# Side-chain swaps in a minibinder against a STAS domain protein

The target, a STAS domain-containing protein from Actinomycetes (possibly one domain of it): MTTPDPVALATSPPRAAPGRAAHTVRRLPPEATVIAVFGELDAANARQFSNYALQHLAHTDQLIVDLSEVEFFGTEAFSMLHTISVTAAGKDARWIMIPSAAVRTLLQICDPDGALPTATHLTEAVARLQGHPLLQLVPKFGE

The starting binder, 87 residues long: MVAELRRRYEEFKRAAEAGPPTLEEAQEFFDFVAEVMGVYLDMIANYTGEMAEAMRAIIELVPELLELYRYYTRALPEYVRRKRAGQ

Co-folded model of the target and the binder:
């Protein structure tokens, strides 16, 4: 089910991903944008959705990618998550995703240490984005 | 095909040993990770005994790749932090 957001409609790509996925966008005051995705993210649509998410990153410093209703999630969609992560880092924006079971299964294989930010539900995602950044120690590779 | 993936991994490894990545370098690396993991999962799903050498090679590569992935995912916050702080 699509829940249109006037700002998202003004900046949306020409169309939602083909037949196997759909998405909606809304703003959560004061500053977060939520993109909710439904269906399947695979090679046929991952680039289109990636471009769509990046368009919203141009206009927000807080992005929530709600994948909780995603039924299939391939490695091309996994690459999309890193494109979002790199873009967010480059503009000092924050982002977080809400994985479905399918997304969690792929992440357990491809991102076993949990480097990509996840939340279990929208309230947690909002709290994480609006909280203080965590300090991290960055080891040298090869140490 | 797996030998070429190993060669490209070694290039990323050498770059990481030289210092923190640029954002562009990190993006290239993450695209490579998705490519390797896609090959790996495809080989698992379609495995035949004819793939035995390729499977052994990719099974050895994946843990090394994931260690480098851990470094790249940790290095981005430090790179951004340094640029913002001017230090």
């Amino acid at each position: 089910m699509t829940t249109p957001d006037p700002v998202a409609l003004a900046t949306s790509p020409p169309r939602a991903a083909p037949g196997r996925a759909a998405h909606t966008v809304r703003r959560l005051p004061p500053e977060a944008t939520v993109i909710a995705v439904f269906g399947e993210l695979d090679a046929a649509n991952a680039r289109q959705f990636s471009n769509y998410a990046l368009q919203h990153l141009a206009h927000t410093d807080q992005l929530i990618v709600d994948l909780s209703e995603v039924e299939f999630f391939g490695t091309e969609a996994f690459s999309m998550l890193h494109t979002i992560s790199v873009t967010a880092a480059g503009k000092d924006a924050r982002w977080i995703m809400i994985p479905s079971a399918a997304v969690r299964t792929l992440l357990q294989i491809c991102d076993p240490d949990g480097a990509l930010p996840t939340a279990t539900h929208l309230t947690e995602a909002v709290a994480r984005l609006q909280g203080h950044p965590l300090l991290q120690l960055v080891p040298k590779f090869g140490e | 095909m797996v030998a070429e993936l190993r060669r490209r991994y070694e290039e990323f490894k050498r770059a990481a040993e030289a210092g923190p990545p640029t954002l562009e370098e990190a993006q290239e690396f993450f695209d490579f990770v998705a490519e390797v993991m896609g090959v790996y999962l495809d080989m698992i799903a379609n495995y035949t005994g004819e793939m035995a050498e390729a499977m052994r090679a990719i099974i050895e590569l994946v843990p090394e790749l994931l260690e480098l992935y851990r470094y790249y995912t940790r290095a981005l916050p430090e790179y951004v932090r340094r640029k913002r702080a001017g230090q």

The site includes target helix residues F78, S79, H82, T83, V86, A89, I109 and C110, along with loop residues D92, D111, D113 and A115. The binder meets it with helices 2 and 3.

All structures and binding outcomes here come from computation, and none has been measured. Each variant is made from, and compared with, the best design so far.

## F30L

Q: Binder F30, in helix 2, rests against target H82 and V86. How does leucine fare there?

A: The swap is predicted to be harmful and is dropped. L30 keeps H82 but loses V86, a contact this design may depend on, although binder R84 gains a hydrogen bond to the target's G90 backbone.

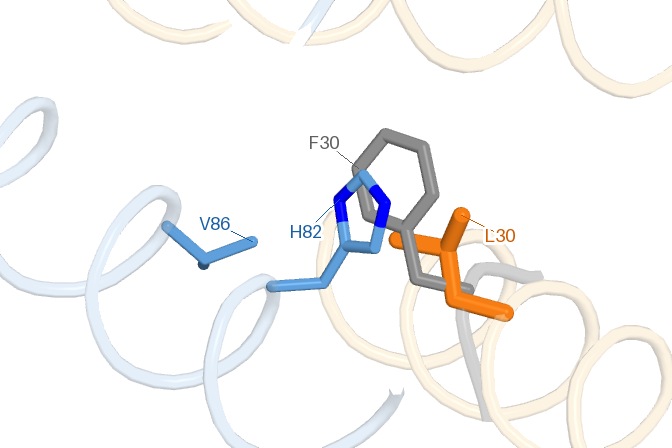
F30L, with the old side chain in gray, the new one in orange, and target H82 and V86 in blue. The close-ups each come from a single predicted structure, whose polar contacts are dashed; a bond that most other predictions lack is treated as absent in the text.

## M37N and L41I

Q: In helix 2, binder M37 touches target C110 and binder L41 touches target I109. What follows from asparagine and isoleucine?

A: The pair is predicted to be very harmful. Both contacts persist, so they do not explain the loss. Polar asparagine may suit this greasy patch poorly, and both newcomers are weaker helix formers.

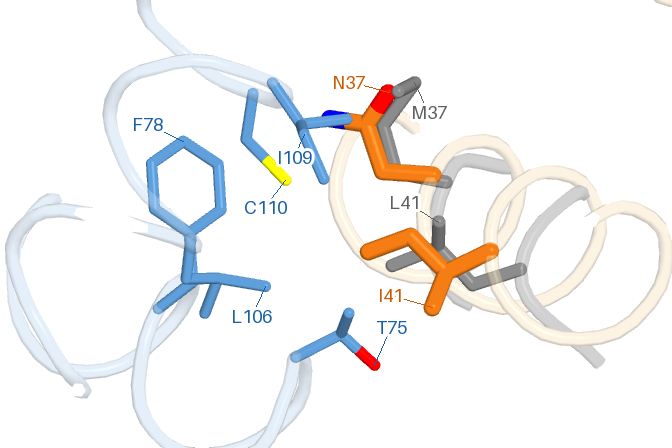
M37N and L41I beside target T75, F78, L106, I109 and C110.

## K13R and A26M

Q: Neither binder K13 (helix 1) nor A26 (helix 2) has a lasting target contact. Do arginine and methionine change anything?

A: Together they are predicted to be very helpful, and both are carried forward. R13 makes no steady contact, and M26 only grazes target V86. However, binder L76 gains target S85 and A89, and binder K83 hydrogen-bonds to the target's G90 backbone, suggesting that helix 3 seats better.

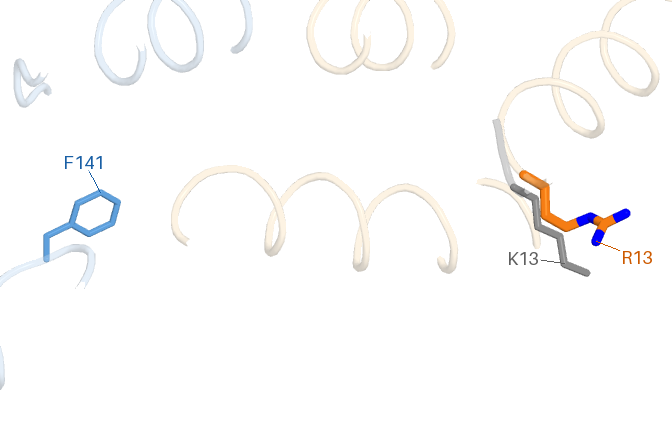
K13R, shown with target F141.

## R81H and R84T

Q: In helix 3, binder R81 has no regular target partner, while R84 forms a salt bridge with target D92. What if they become histidine and threonine?

A: This variant is predicted to be harmful. H81 reaches target L135, but T84 loses touch with the target. The missing charge pair is a plausible cause, though neither swap is tested alone.

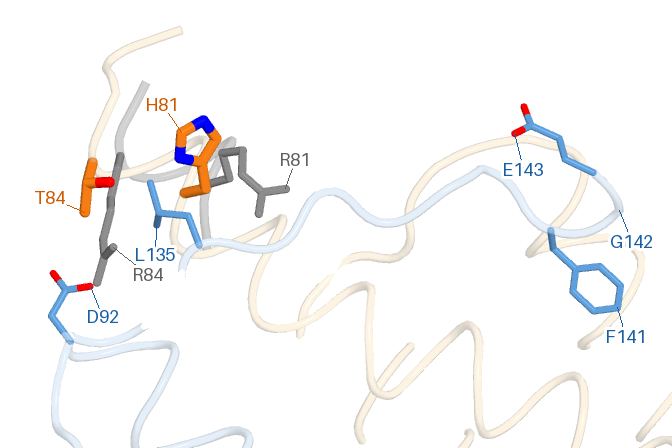
R81H and R84T with target D92, L135 and F141 to E143.

## L76G and R84K

Q: Binder L76 lies against target S85, V86 and A89, and binder R84 pairs with target D92. How does helix 3 take glycine and lysine?

A: The predicted effect is very harmful. G76 loses all three contacts, and K84 merely brushes target G90, K91 and D92. Binder K83 loses its hydrogen bond, while binder A34 gains target T75. Glycine probably removes a hydrophobic anchor and loosens the helix, but lysine may contribute.

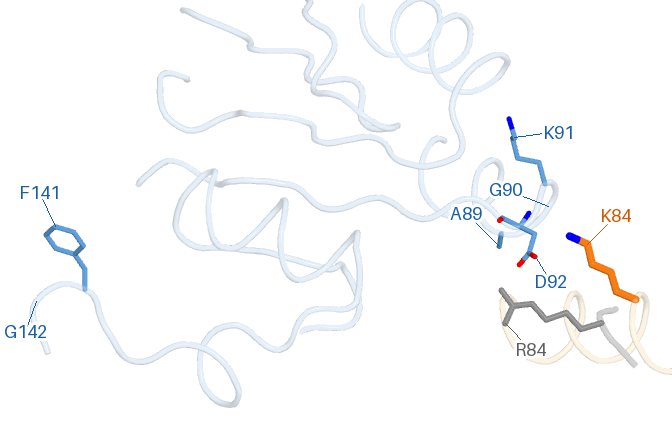
R84K near target A89, G90, K91 and D92.

## R13K

Q: Binder R13 has no steady hold on the target. What happens when it returns to lysine?

A: The reversal is predicted to be harmless, with no gain, so R13 stays. K13 has no steady contact either. This points to A26M as the source of the earlier improvement, perhaps by filling space at the interface's edge.

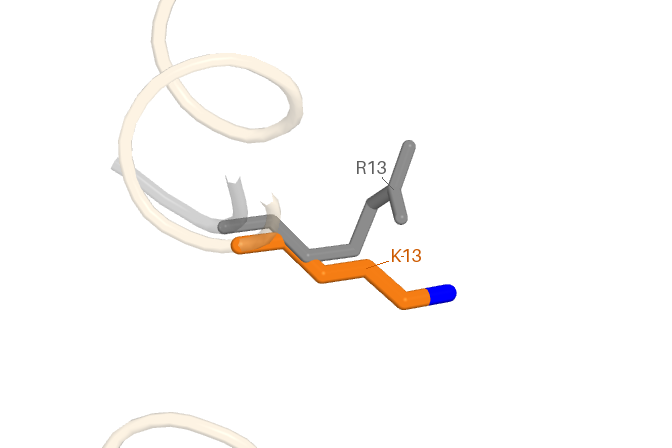
R13K, with no target residue close enough to draw.

## Q27L and D31K

Q: In helix 2, binder Q27 hydrogen-bonds to target T83, and binder D31 to target S79. What do leucine and lysine do here?

A: They are predicted to be harmless, leaving the best design so far unchanged. L27 lies against target T83 and V86, and K31 skims S79. New hydrophobic contact may offset the lost hydrogen bonds, or those bonds may contribute little.

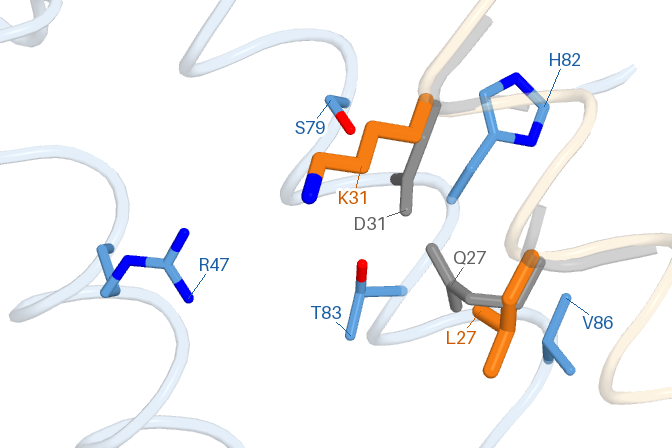
Q27L and D31K with target R47, S79, H82, T83 and V86.

## A34L and P77N

Q: Binder A34, in helix 2, sits against target S79, while binder P77, in helix 3, lacks a steady contact. How do leucine and asparagine fare?

A: The combination is predicted to be very harmful. The binder cannot be placed reliably, so its new contacts are unknown. Leucine may be too bulky for alanine's space, or replacing proline may reshape helix 3.

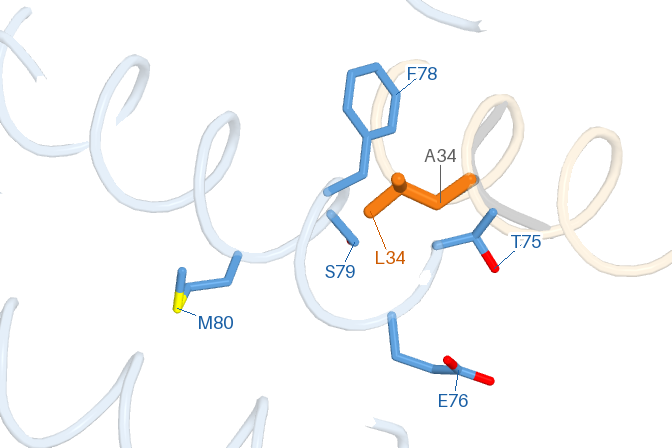
A34L laid onto the earlier design's pose, near target T75, F78 and S79.

## T48N

Q: Binder T48 lies in a loop and has no consistent target contact. What does asparagine bring?

A: The swap is predicted to be harmless but is not kept. N48 also lacks a target partner, and one small polar residue probably serves this loop as well as the other.

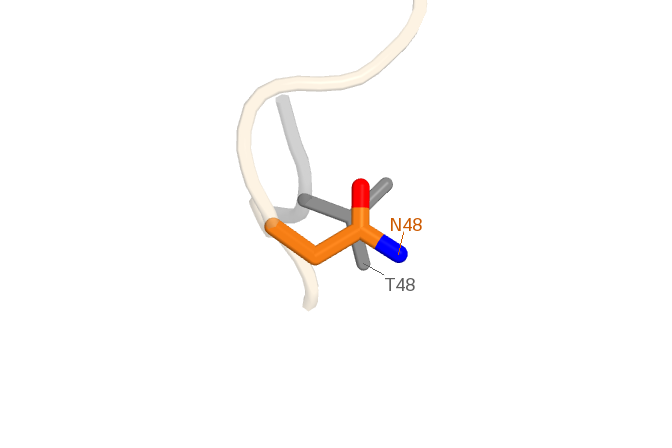
T48N, with no target residue within drawing range.

## D31E and Y69F

Q: Binder D31 hydrogen-bonds to target S79. Binder Y69, in helix 3, touches target F78 and hydrogen-bonds to H82 and D111. What comes of lengthening the acid and removing the tyrosine's hydroxyl?

A: These swaps are predicted to be very harmful, and no trustworthy binding arrangement emerges. Phenylalanine cannot make tyrosine's hydrogen bonds, which is a likely cause, though the effect of glutamate cannot be separated out.

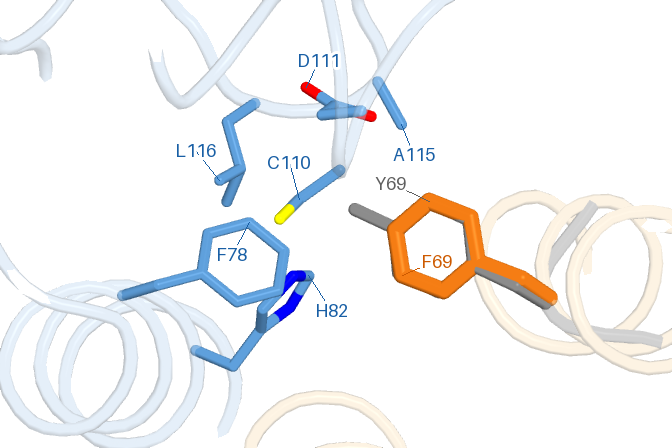
Y69F laid onto the earlier design's pose, near target F78, H82 and D111.

## F30L alongside M26

Q: Binder F30 still touches target H82 and V86, now with binder M26 one turn away. How does leucine do in this setting?

A: Here it is predicted to be very harmful. L30 again loses V86, and binder K83 releases target G90, although binder M37 gains target I109. Leucine may disturb how this version of the binder sits.

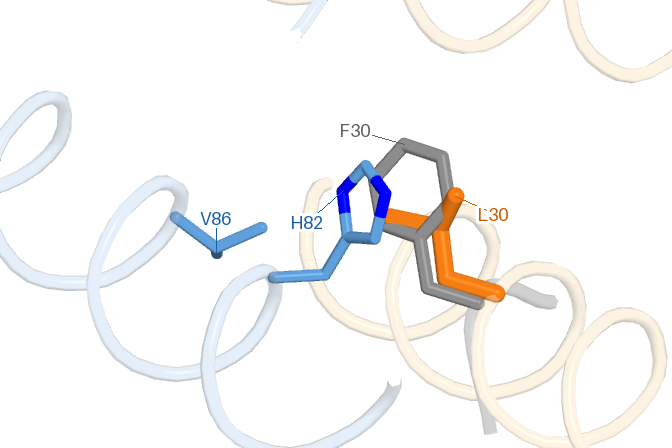
F30L beside target H82 and V86.

## G38L and R81Q

Q: Binder G38, in helix 2, just reaches target T75, and binder R81 has no steady contact. What results from leucine and glutamine?

A: A very harmful effect is predicted. L38 presses against T75, while Q81 stays free of the target. The added contact does not explain the loss, but bulk in glycine's place could hinder a close approach.

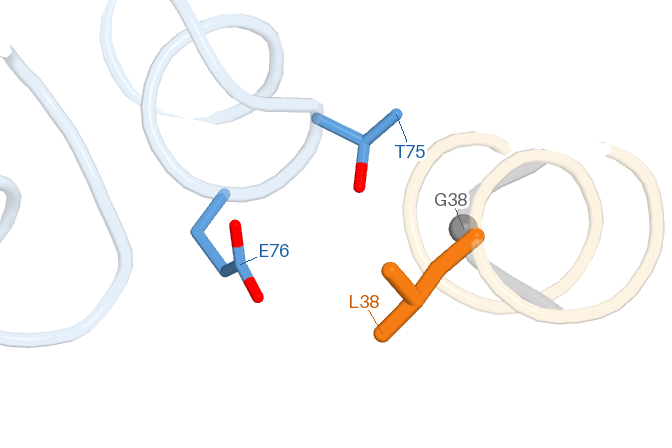
G38L with target T75 and E76.

## V33Y

Q: Binder V33, in helix 2, lightly touches target F78. How does the larger tyrosine fare?

A: It is predicted to be helpful and joins the best design so far. Y33 lies against target F78 and C110 and hydrogen-bonds to the C110 backbone, while binder Y69 gives up F78. The ring probably fills space that valine leaves open, with the hydroxyl securing its position.

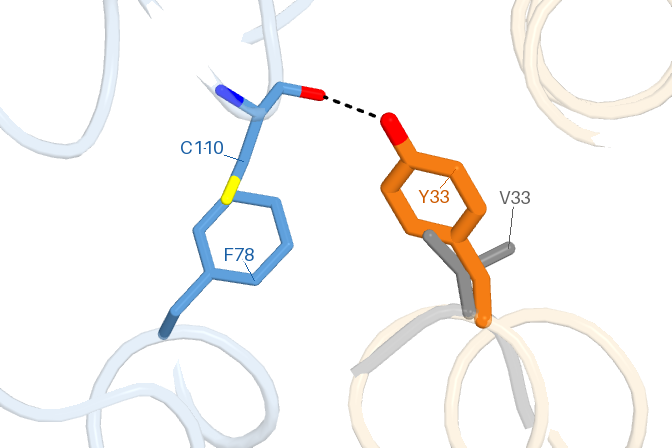
V33Y beside target F78 and C110.

## K83T

Q: Binder K83, late in helix 3, hydrogen-bonds to the backbone of target G90. What does shortening it to threonine do?

A: The change is predicted to be harmless, and lysine stays. Threonine makes no lasting target contact, so that hydrogen bond appears dispensable, perhaps because water readily replaces it.

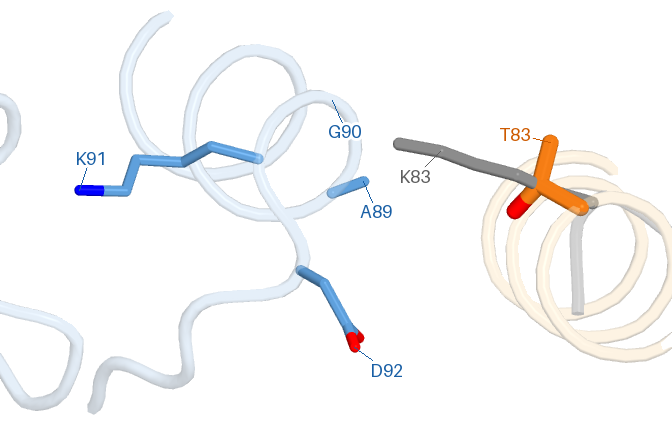
Binder K83T near target A89, G90, K91 and D92.

## F30T

Q: Binder F30 contacts target H82 and V86, now with binder Y33 as a neighbour. What happens with threonine?

A: This swap is predicted to be harmless, though it is not adopted. T30 keeps only H82, as leucine does, so losing V86 cannot fully explain leucine's cost. Binder Y69 regains target F78. That may compensate, or Y33 may make position 30 more tolerant.

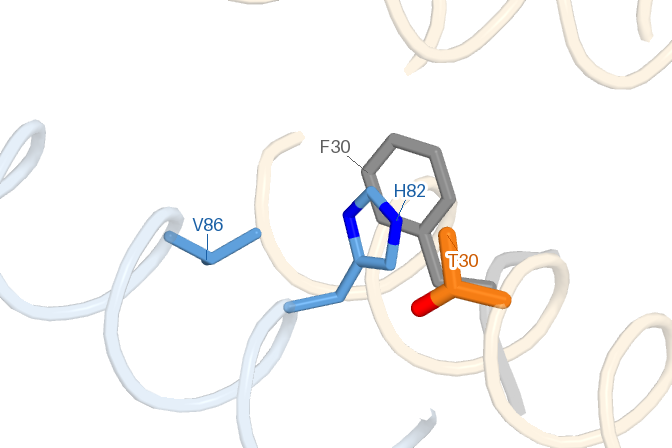
F30T with target H82 and V86.

## A34K

Q: The methyl group of binder A34 meets target S79. How does a long, charged lysine do there?

A: Lysine is predicted to be harmful. K34 touches target T75 and S79, and binder D31 loses its hydrogen bond to S79. Taken with the A34L variant, this suggests a space best suited to a small residue.

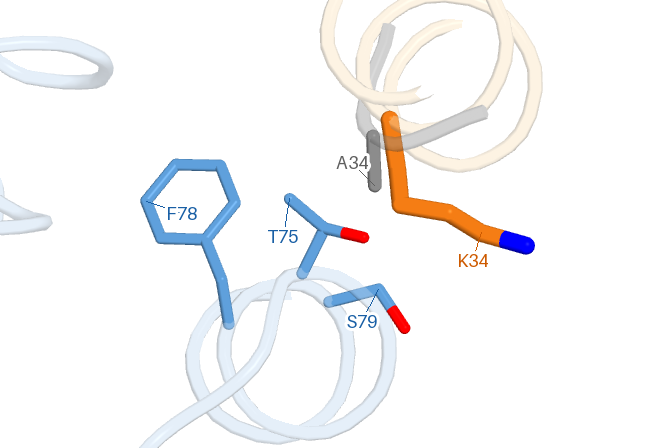
A34K beside target T75, F78 and S79.

## M37F and Y69N

Q: Binder M37 touches target C110, and binder Y69 hydrogen-bonds to target H82 and D111. What follows from phenylalanine and asparagine?

A: The predicted result is harmful. F37 contacts target I109 and C110, but N69 holds neither of tyrosine's partners. The binder shifts, with its Y33 gaining target H82 and its D31 losing the bond to target S79. Asparagine is probably too short, though either swap could contribute.

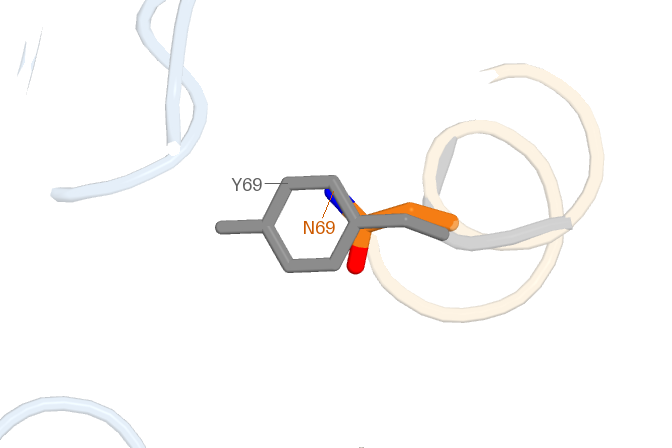
Y69N, with the old binder laid onto the new pose and no target residue near enough to draw.

## L41M and R70L

Q: Binder L41 grazes target T75, L106 and I109, while binder R70, in helix 3, forms a salt bridge with target D113. How do methionine and leucine compare?

A: Together they are predicted to be harmful. M41 meets the same three residues more fully, and L70 touches D113 without pairing its charge. The lost salt bridge may outweigh the extra packing.

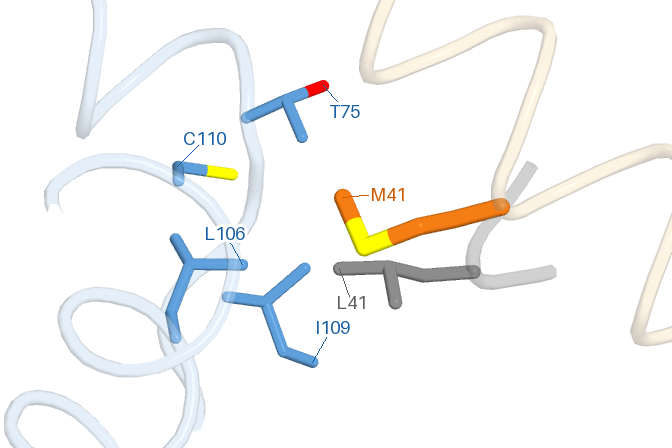
L41M with target T75, L106, I109 and C110.

## L66I

Q: Binder L66, in helix 3, rests on target P112. What does its isomer isoleucine do?

A: The swap is predicted to be harmless, and leucine stays. I66 only brushes P112, suggesting that close packing matters little here.

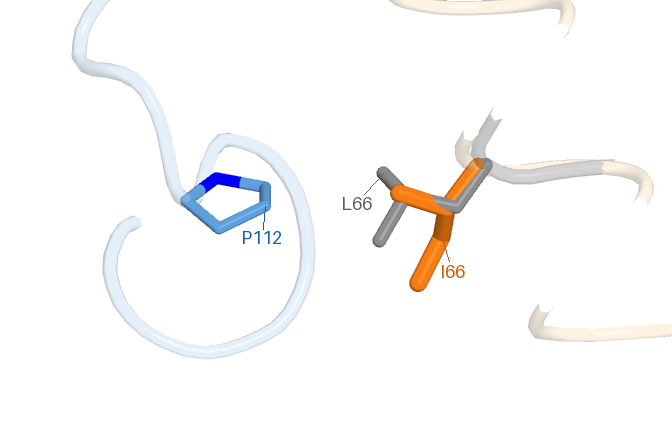
L66I beside target P112.

## What this target wants from a binder

The best design overall carries K13R, A26M and V33Y. It is predicted to bind far better than the start, with a confidently modelled interface.

Its sequence: MVAELRRRYEEFRRAAEAGPPTLEEMQEFFDFYAEVMGVYLDMIANYTGEMAEAMRAIIELVPELLELYRYYTRALPEYVRRKRAGQ

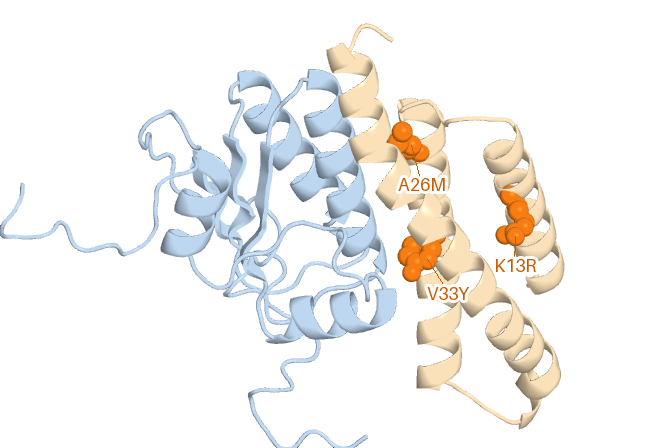
The whole final complex, with the target in pale blue, the binder in pale orange and the side chains that differ from the start as orange spheres.

The predictions favor methionine at binder position 26, where the benefit seems indirect, and tyrosine at 33, reaching target F78 and C110. They also favor keeping binder Y69 for hydrogen bonds to target H82 and D111, binder L76 against target S85, V86 and A89, and binder M37 against target C110. Arginine appears useful at binder 70, opposite target D113, and possibly at 84, although its salt bridge is absent from the final interface. The evidence for these five retained residues comes from paired swaps and is less certain.

The predictions disfavor large side chains at binder 34 and probably 38, as well as leucine at 30, at least without Y33. Phenylalanine serves at 30, as does threonine alongside Y33. Binder positions 13, 48, 66 and 83 tolerate the swaps tried, as do 27 and 31 when changed together to leucine and lysine.